# A minibinder against an SRPBCC family protein from Thermoproteaceae

Target sequence: MLGAIKFKVERRIDDPDAVWSRLSDLEQMPRYWGGHRVVRIVGRRSGILQLEIQFAFPGPLNRGRAEAAVDEANREVLINYIDGPFTGVVKNYVRGDVVASEWDILLKPLFLPMKPWVVSHFRKGAESALERLAKGNALP

Starting binder sequence: MKFTLKNAVIVLATLVGFRNDPRQSASSKKDLDKERDKLLKKFGKKFKVTEEELKEKVKEYMQ

Predicted starting complex, target first:
Amino acid sequence: MLGAIKFKVERRIDDPDAVWSRLSDLEQMPRYWGGHRVVRIVGRRSGILQLEIQFAFPGPLNRGRAEAAVDEANREVLINYIDGPFTGVVKNYVRGDVVASEWDILLKPLFLPMKPWVVSHFRKGAESALERLAKGNALP
Amino acid sequence: MKFTLKNAVIVLATLVGFRNDPRQSASSKKDLDKERDKLLKKFGKKFKVTEEELKEKVKEYMQ
């Protein structure tokens, strides 16, 4: 599929409890994930959180919707991006002394001309987010 | 569906907007500038417009 982007990043962590607390606080995602400017929980349906997201660029395409499930027992956040510059699933989790982010998304056709850059940028962005989560070094 | 000049302007505006986010590192801004310049050249050739005309269209879109 032309817009398909799939990758996994991970990092060793010293404090799994602290990292999980930061990772699972969805409205604080912009503090660690530089591509998200605002994340708001706007509803809940059958245990699934409804999110409105503003991405870090201007214009009417900078908004999207997502659904998230937070699994405390398995320390896993599953985010299904429904609408916006991309769709698909991102799974963020803490397992033992590792934090990981797995991406399986579809880039909107409009952005296909820059797909190679998007793949590189999203991977680097996710790596940086894991570092921030690990160290507790929030973005301003 | 055909990729249009209007689509190209939107793509370029997205890069500019992301580049202008105050949370971007210097390294990230440099990468964004390179991609913007690459696409300005590519889209200018594709749509037979100057890069300066494209930059103006991006400014107008972002206002």

The target is an SRPBCC family protein from Thermoproteaceae, or possibly one domain of it, and the binder is a three-helix design of 63 residues. All structures and binding effects described here are computational predictions, and none comes from an experiment.

The site is largely nonpolar. The target presents L110, F111, W117, V118 and H121 from helices, and F57, P58, P113 and M114 from loops. In the starting design, binder helix 1 lays N7, I10, V11, T14, L15 and F18 across this surface, helix 2 meets target W117, and helix 3 reaches target P58. There are polar links too, including salt bridges from binder D21 to target R37 and from binder D31 to target K124. Each variant is made from the best design so far, called the parent, and is compared with it.

1. R23L changes the loop between binder helices 1 and 2, and comes out far ahead in the prediction. The arginine hydrogen-bonds to the backbone of target P30, G34 and H36 and rests against G34 and L139, whereas the leucine has no lasting contact. Elsewhere, binder T14 and F18 gain target M114, F18 trades target A56 for P58, and binder L15 loses target W117. Releasing the loop may let helix 1 settle better on the nonpolar patch. This variant becomes the parent.

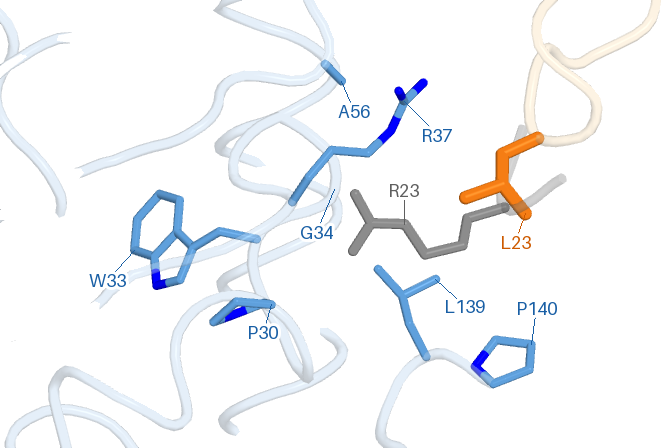
R23L, with the old side chain in gray, the new one in orange, and target residues including P30, G34 and L139 in blue. Only one of the repeated predictions is pictured each time, with dashes for its possible hydrogen bonds; the description keeps to bonds found in a majority of the models.

2. V11I, in helix 1, is strongly disfavored by the calculation. The parent's valine sits against target L110 and M114, but with isoleucine the binder cannot be placed reliably. Both side chains are nonpolar and beta-branched, and they differ by just one carbon, which suggests that space here is limited. Valine stays.

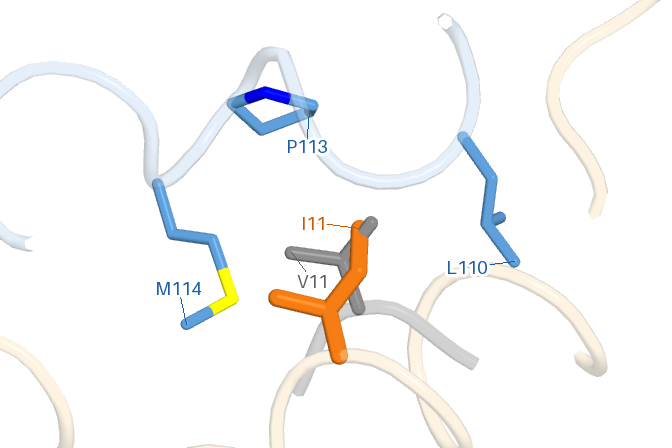
V11I beside target L110, P113 and M114.

3. With S28D, in helix 2, the predicted effect is about neutral. The serine only grazes target W117 and H121, while the aspartate makes a hydrogen bond to H121 and a salt bridge with target K124. A carboxylate must shed some water to form such bonds, and that cost may cancel the benefit. The mutation is not carried forward.

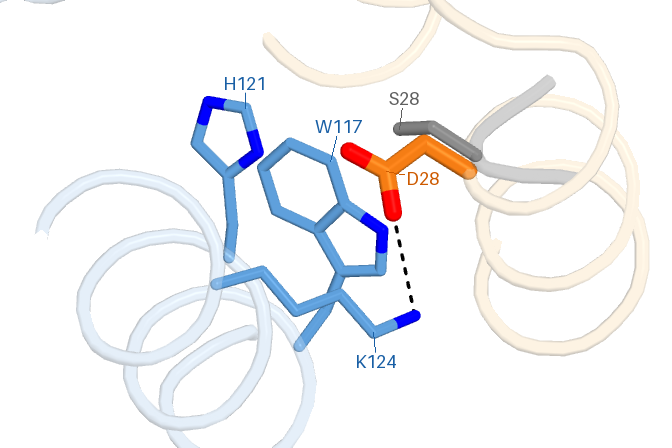
S28D with target W117, H121 and K124.

4. G17A in helix 1 and F43Y in helix 2 together make the design more likely to bind, by the model. The alanine rests on target P58, which the glycine hardly reaches, while the tyrosine keeps only a trace of the phenylalanine's contact with target P113. Binder A13 also gains target P58, and binder I10 engages target L110 and F111. Binder N7 loses target L110, and binder F18 loses target P58 and W117. Alanine offers a methyl group to the proline ring and generally steadies a helix, but its contribution cannot be separated from the tyrosine's. Both mutations enter the parent.

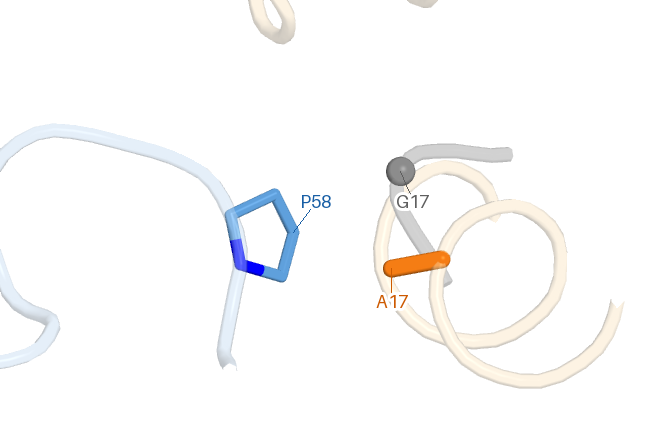
G17A next to target P58.

5. Pairing V11I in helix 1 with E35F in helix 2 has a negative predicted effect. The isoleucine keeps target L110 and M114 and adds P113, and the phenylalanine keeps target W117 and adds M114. Binder N7 regains target L110, while binder F3 loses target P113. Added nonpolar contact need not mean a better fit, and the contacts alone do not explain the setback. Neither mutation is kept.

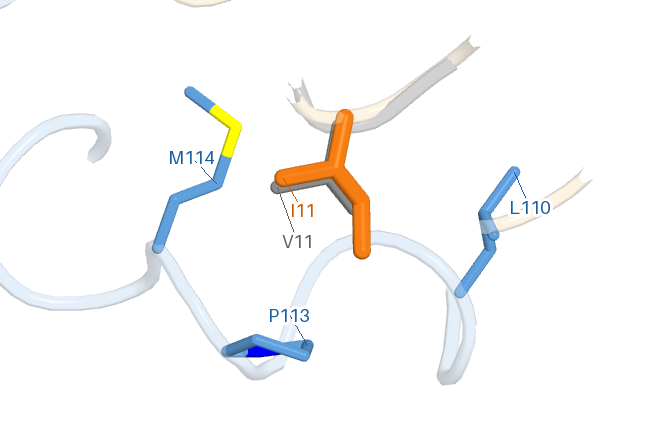
V11I in the double variant, with target L110, P113 and M114.

6. I10Y, in helix 1, comes out far behind in the prediction. The isoleucine lies against target L110 and F111, and the tyrosine variant has no dependable bound arrangement. A long aromatic side chain ending in a hydroxyl probably suits this greasy spot less well than a compact aliphatic one. The parent keeps I10.

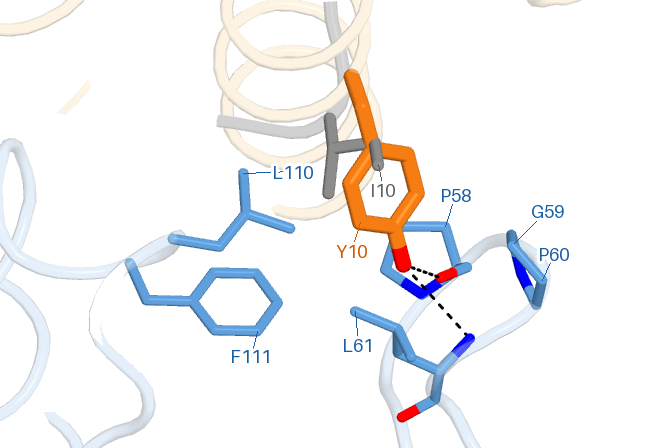
I10Y among target P58, P60, L61, L110 and F111.

7. F18L, also in helix 1, is much less likely to bind, by the model. The phenylalanine spans target F57, M114, V118 and H121, of which the leucine retains only M114 and H121. Binder F3, L15 and S28 also lose their respective target partners P113, W117 and K124. A new hydrogen bond from binder D21 to target H121 and the return of binder N7 to target L110 do not compensate. The broad, flat ring seems to tie the target's F57 loop and neighboring helix into one surface, and it is retained.

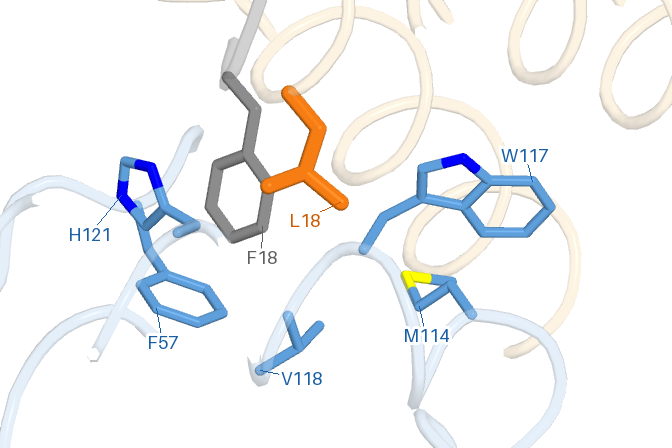
F18L with target F57, M114, W117, V118 and H121.

8. For E35F alone, the predicted effect is strongly negative. In the parent, this helix 2 glutamate lies against target W117; with phenylalanine, the binder's placement is uncertain. Glutamate may suit the rim of the site because its methylenes can touch the indole while its charge stays in water. Why the penalty is milder alongside V11I in variant 5 is unclear. The parent is unchanged.

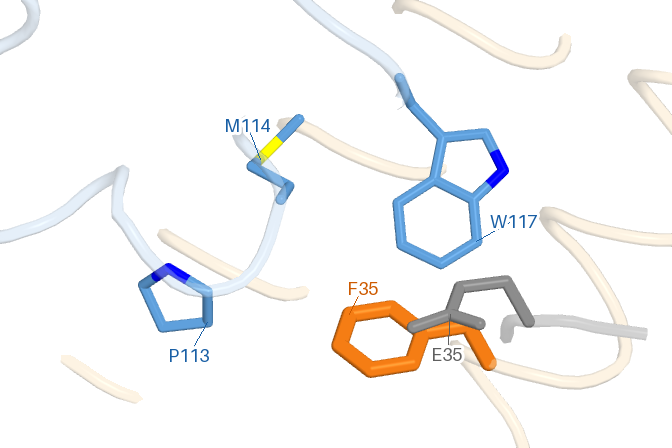
E35F near target P113, M114 and W117.

9. The combination of I10Y in helix 1 and S28D in helix 2 is heavily disfavored by the calculation. In the parent, binder I10 touches target L110 and F111, and binder S28 now hydrogen-bonds to target K124. The variant yields no trustworthy complex to compare. Since I10Y alone does similarly poorly, the tyrosine is the likely cause, and the aspartate offers no rescue. Both are dropped.

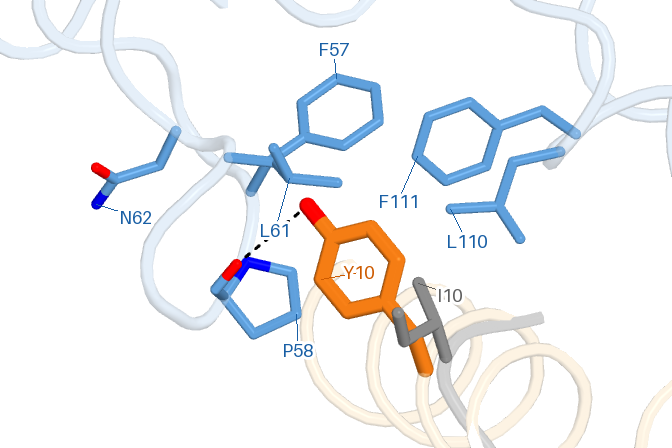
I10Y in the double variant, with target residues including F57, P58, L110 and F111.

10. F18M, in helix 1, falls far behind the parent in the prediction. The ring that sits among target F57, M114, V118 and H121 is gone, and no well-defined binding mode remains. Methionine is nonpolar and has good reach, but its thin, flexible chain probably cannot fill the space as a rigid ring does. Phenylalanine stays.

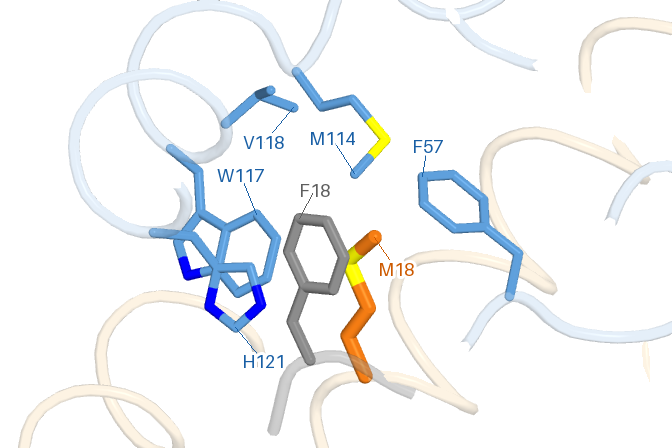
F18M with target F57, M114, W117, V118 and H121.

11. F3I in the N-terminal loop, together with F18I in helix 1, has a large negative predicted effect. The parent's F3 covers target P113, and its F18 lies between target F57, M114, V118 and H121. With both replaced, the modelled complex is too uncertain to read. The other substitutions at binder position 18 make F18I a suspect, but neither mutation is isolated here. Neither is adopted.

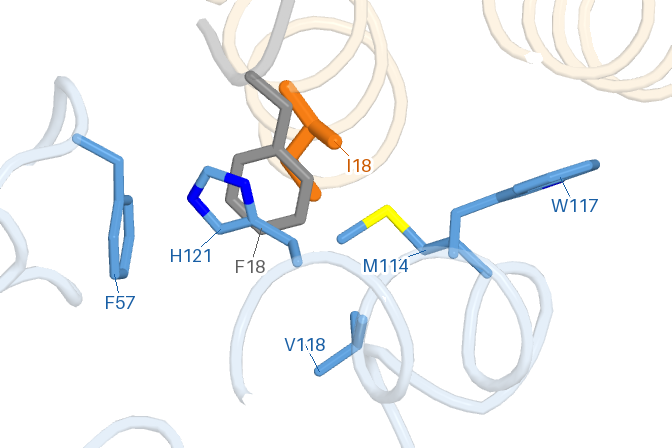
F18I with target F57, M114, W117, V118 and H121.

12. Q24K, in the loop after helix 1, is favored by the calculation. The glutamine only brushes target H121, whereas the lysine forms a hydrogen bond to it, and binder N7 recovers target L110. The longer side chain may bring a donor within reach of the imidazole while leaving the nonpolar contacts intact. Variant 3 also bonds to target H121, without benefit, so the bond's setting probably matters. K24 joins the parent.

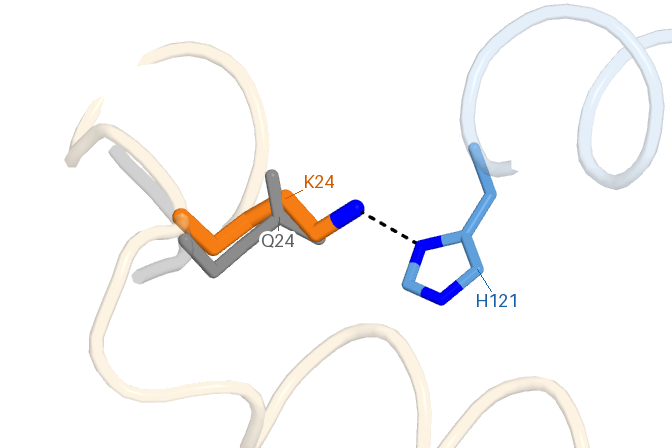
Q24K beside target H121.

13. L32A, in helix 2, leaves the design far less likely to bind, by the model. The leucine leans on target W117, and the alanine variant finds no convincing position on the target. A methyl group is presumably too short to cover the indole, and the binder's own helix packing may suffer as well. L32 is kept.

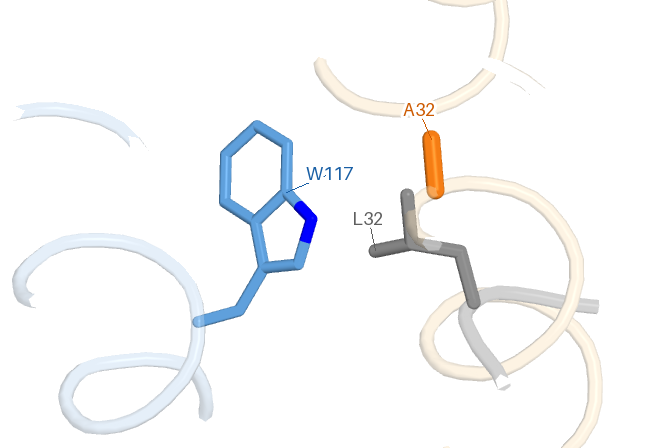
L32A next to target W117.

14. L15A in helix 1 plus Y61R in helix 3 comes out a long way behind in the prediction. In the parent, the leucine touches target M114 and W117, while the tyrosine lies along target P58, G59 and P60 and hydrogen-bonds to the P58 backbone. The variant's contacts cannot be assigned reliably. One mutation removes nonpolar bulk, and the other exchanges a ring well suited to proline for a flexible cation, so either or both could be responsible. The parent stands.

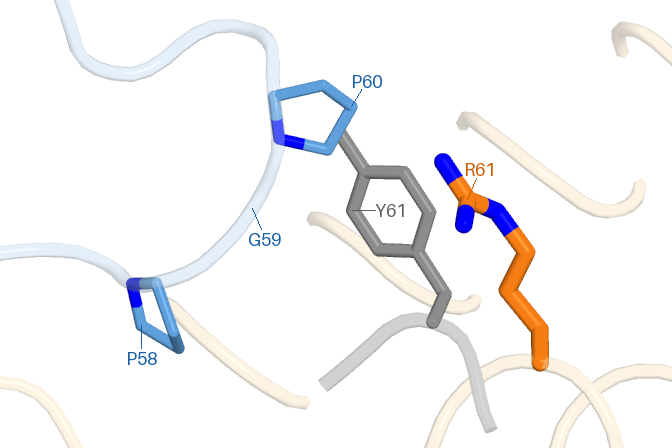
Y61R alongside target P58, G59 and P60.

15. The calculation strongly disfavors V11M, in helix 1. Valine fits against target L110 and M114, while methionine leaves the binder without a clear placement. Taken with the isoleucine variants, this suggests that larger side chains fit poorly here, whether branched or flexible. V11 remains.

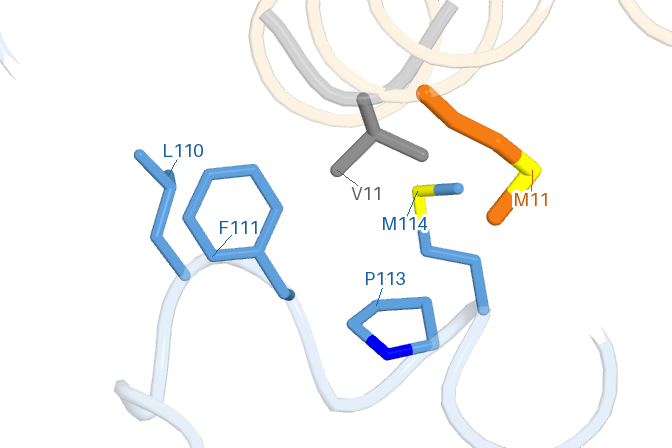
V11M among target L110, F111, P113 and M114.

16. F18Y, in helix 1, has a sharply negative predicted effect. Tyrosine preserves the ring that meets target F57, M114, V118 and H121, yet no credible complex emerges. The only addition is a hydroxyl, which may crowd these neighbors or be buried without a hydrogen-bond partner. Being aromatic is apparently not enough, and the parent keeps F18.

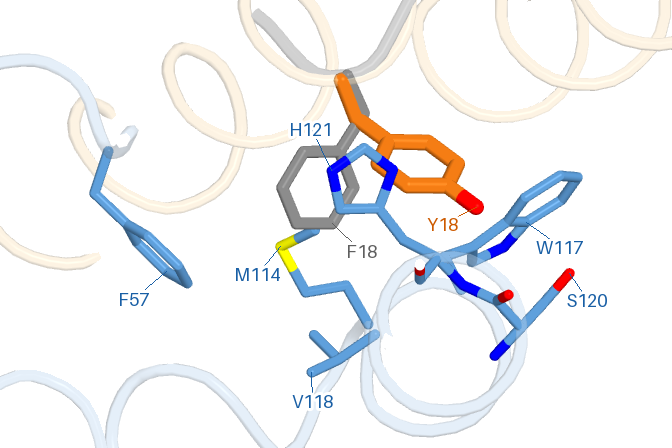
F18Y laid onto the parent's pose, with target F57, M114, W117, V118, S120 and H121.

17. L23R restores the starting residue in the loop after helix 1, and is much less likely to bind, by the model. The leucine has only a glancing contact with target R132, yet with arginine the position of the whole binder becomes doubtful. Losing so light a contact hardly explains that. As in variant 1, arginine may favor a loop arrangement that competes with the main interface. Leucine stays.

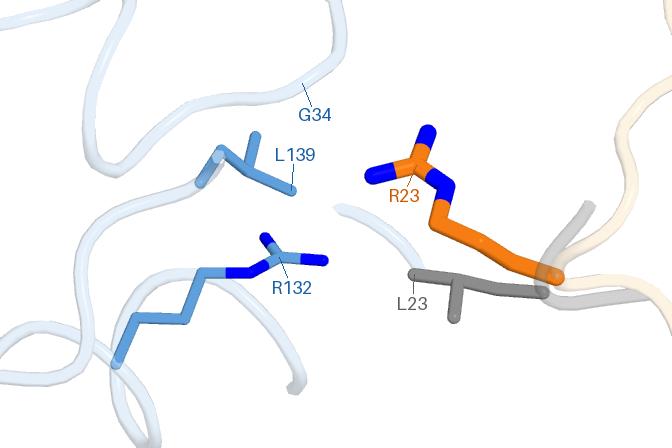
L23R laid onto the parent's pose, with target G34, R132 and L139.

18. L23R with its loop neighbor K24M is strongly disfavored by the calculation. The binder shifts on the target, and the arginine skims target P30, W33, G34, R37 and L139. The methionine rests against target W117 and H121 in place of the lysine's hydrogen bond. Binder V11 trades target M114 for P113, binder I10 loses target F111, and binder A13 loses target P58. In return, binder F18 gains target A56 and binder S27 hydrogen-bonds to target K124. This fits the idea that arginine draws helix 1 out of register, although the shift cannot be assigned to one mutation. Neither is kept.

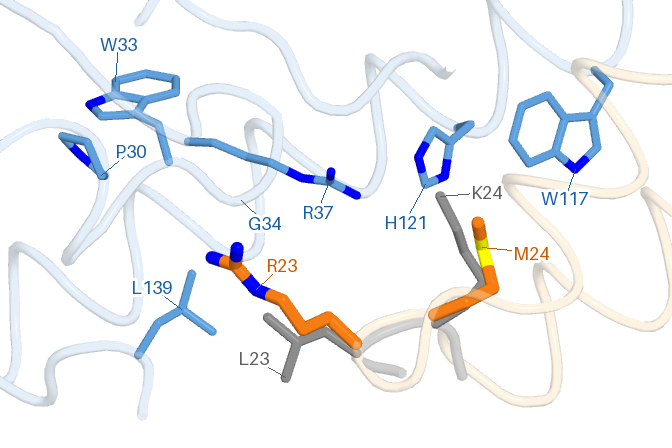
L23R and K24M, with the parent laid onto the variant's pose, near target residues including P30, G34, W117, H121 and L139.

19. L15K, in helix 1, comes out far behind in the prediction. The leucine nestles against target M114 and W117, and the lysine variant has no reliable bound geometry. Lysine would probably have to bury its charge against these nonpolar side chains, which is costly. The parent retains L15.

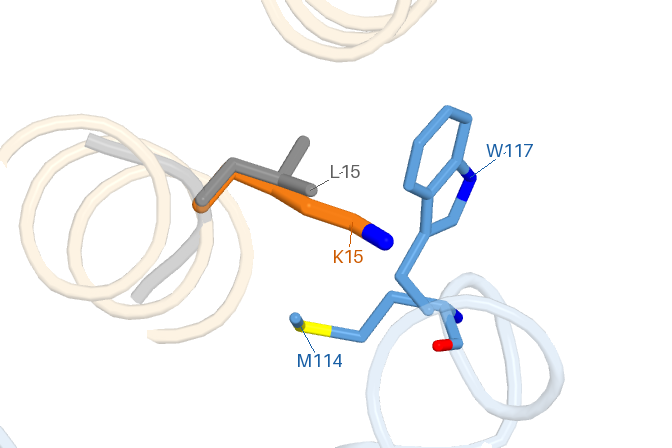
L15K laid onto the parent's pose, with target M114 and W117.

The best design is variant 12, which carries G17A, R23L, Q24K and F43Y. It comes out far ahead of the starting design in the prediction, and its interface is modelled with confidence.

Final binder sequence: MKFTLKNAVIVLATLVAFRNDPLKSASSKKDLDKERDKLLKKYGKKFKVTEEELKEKVKEYMQ

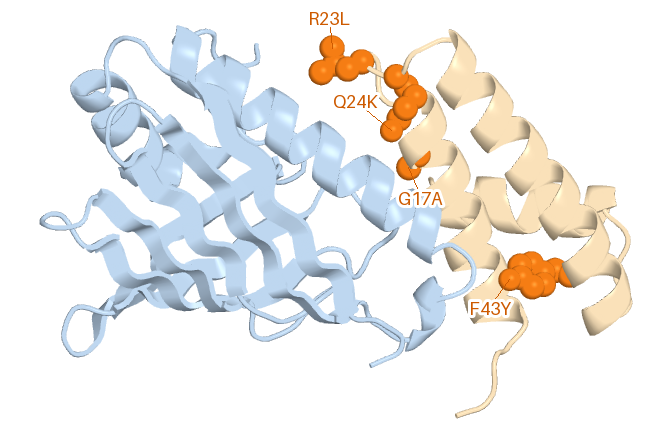
The whole final complex, with the target in pale blue, the binder in pale orange, and the side chains that differ from the start as orange spheres.

Against this target, the predictions favor a closely fitted nonpolar face on binder helix 1. Position 18 calls for phenylalanine against target F57, M114, V118 and H121; leucine, methionine and tyrosine are each strongly disfavored. The same face prefers isoleucine at 10 for target L110 and F111, valine at 11 for target L110 and M114, and leucine at 15 for target M114 and W117. Binder T14 lies in the middle of this patch, and binder A13 and A17 fit against target P58, although the benefit of A17 is seen only together with F43Y.

Around that face, the predictions favor covering target W117 with binder L32 while keeping glutamate at 35. Binder Y61 and M62 meet the target's P58 loop and binder F3 meets target P113, but none of these is tested alone. In the binder's loop, lysine at 24 is favored and bonds to target H121, and leucine at 23 is much preferred to arginine despite making little contact.

The calculations argue against enlarging binder positions 10 and 11, altering the ring at 18, shortening 32, putting lysine at 15, or reaching toward the target's P30 to H36 backbone with arginine at 23. Extra contacts, polar or nonpolar, do not by themselves improve predicted binding, and appear useful only when the fit of helix 1 is preserved.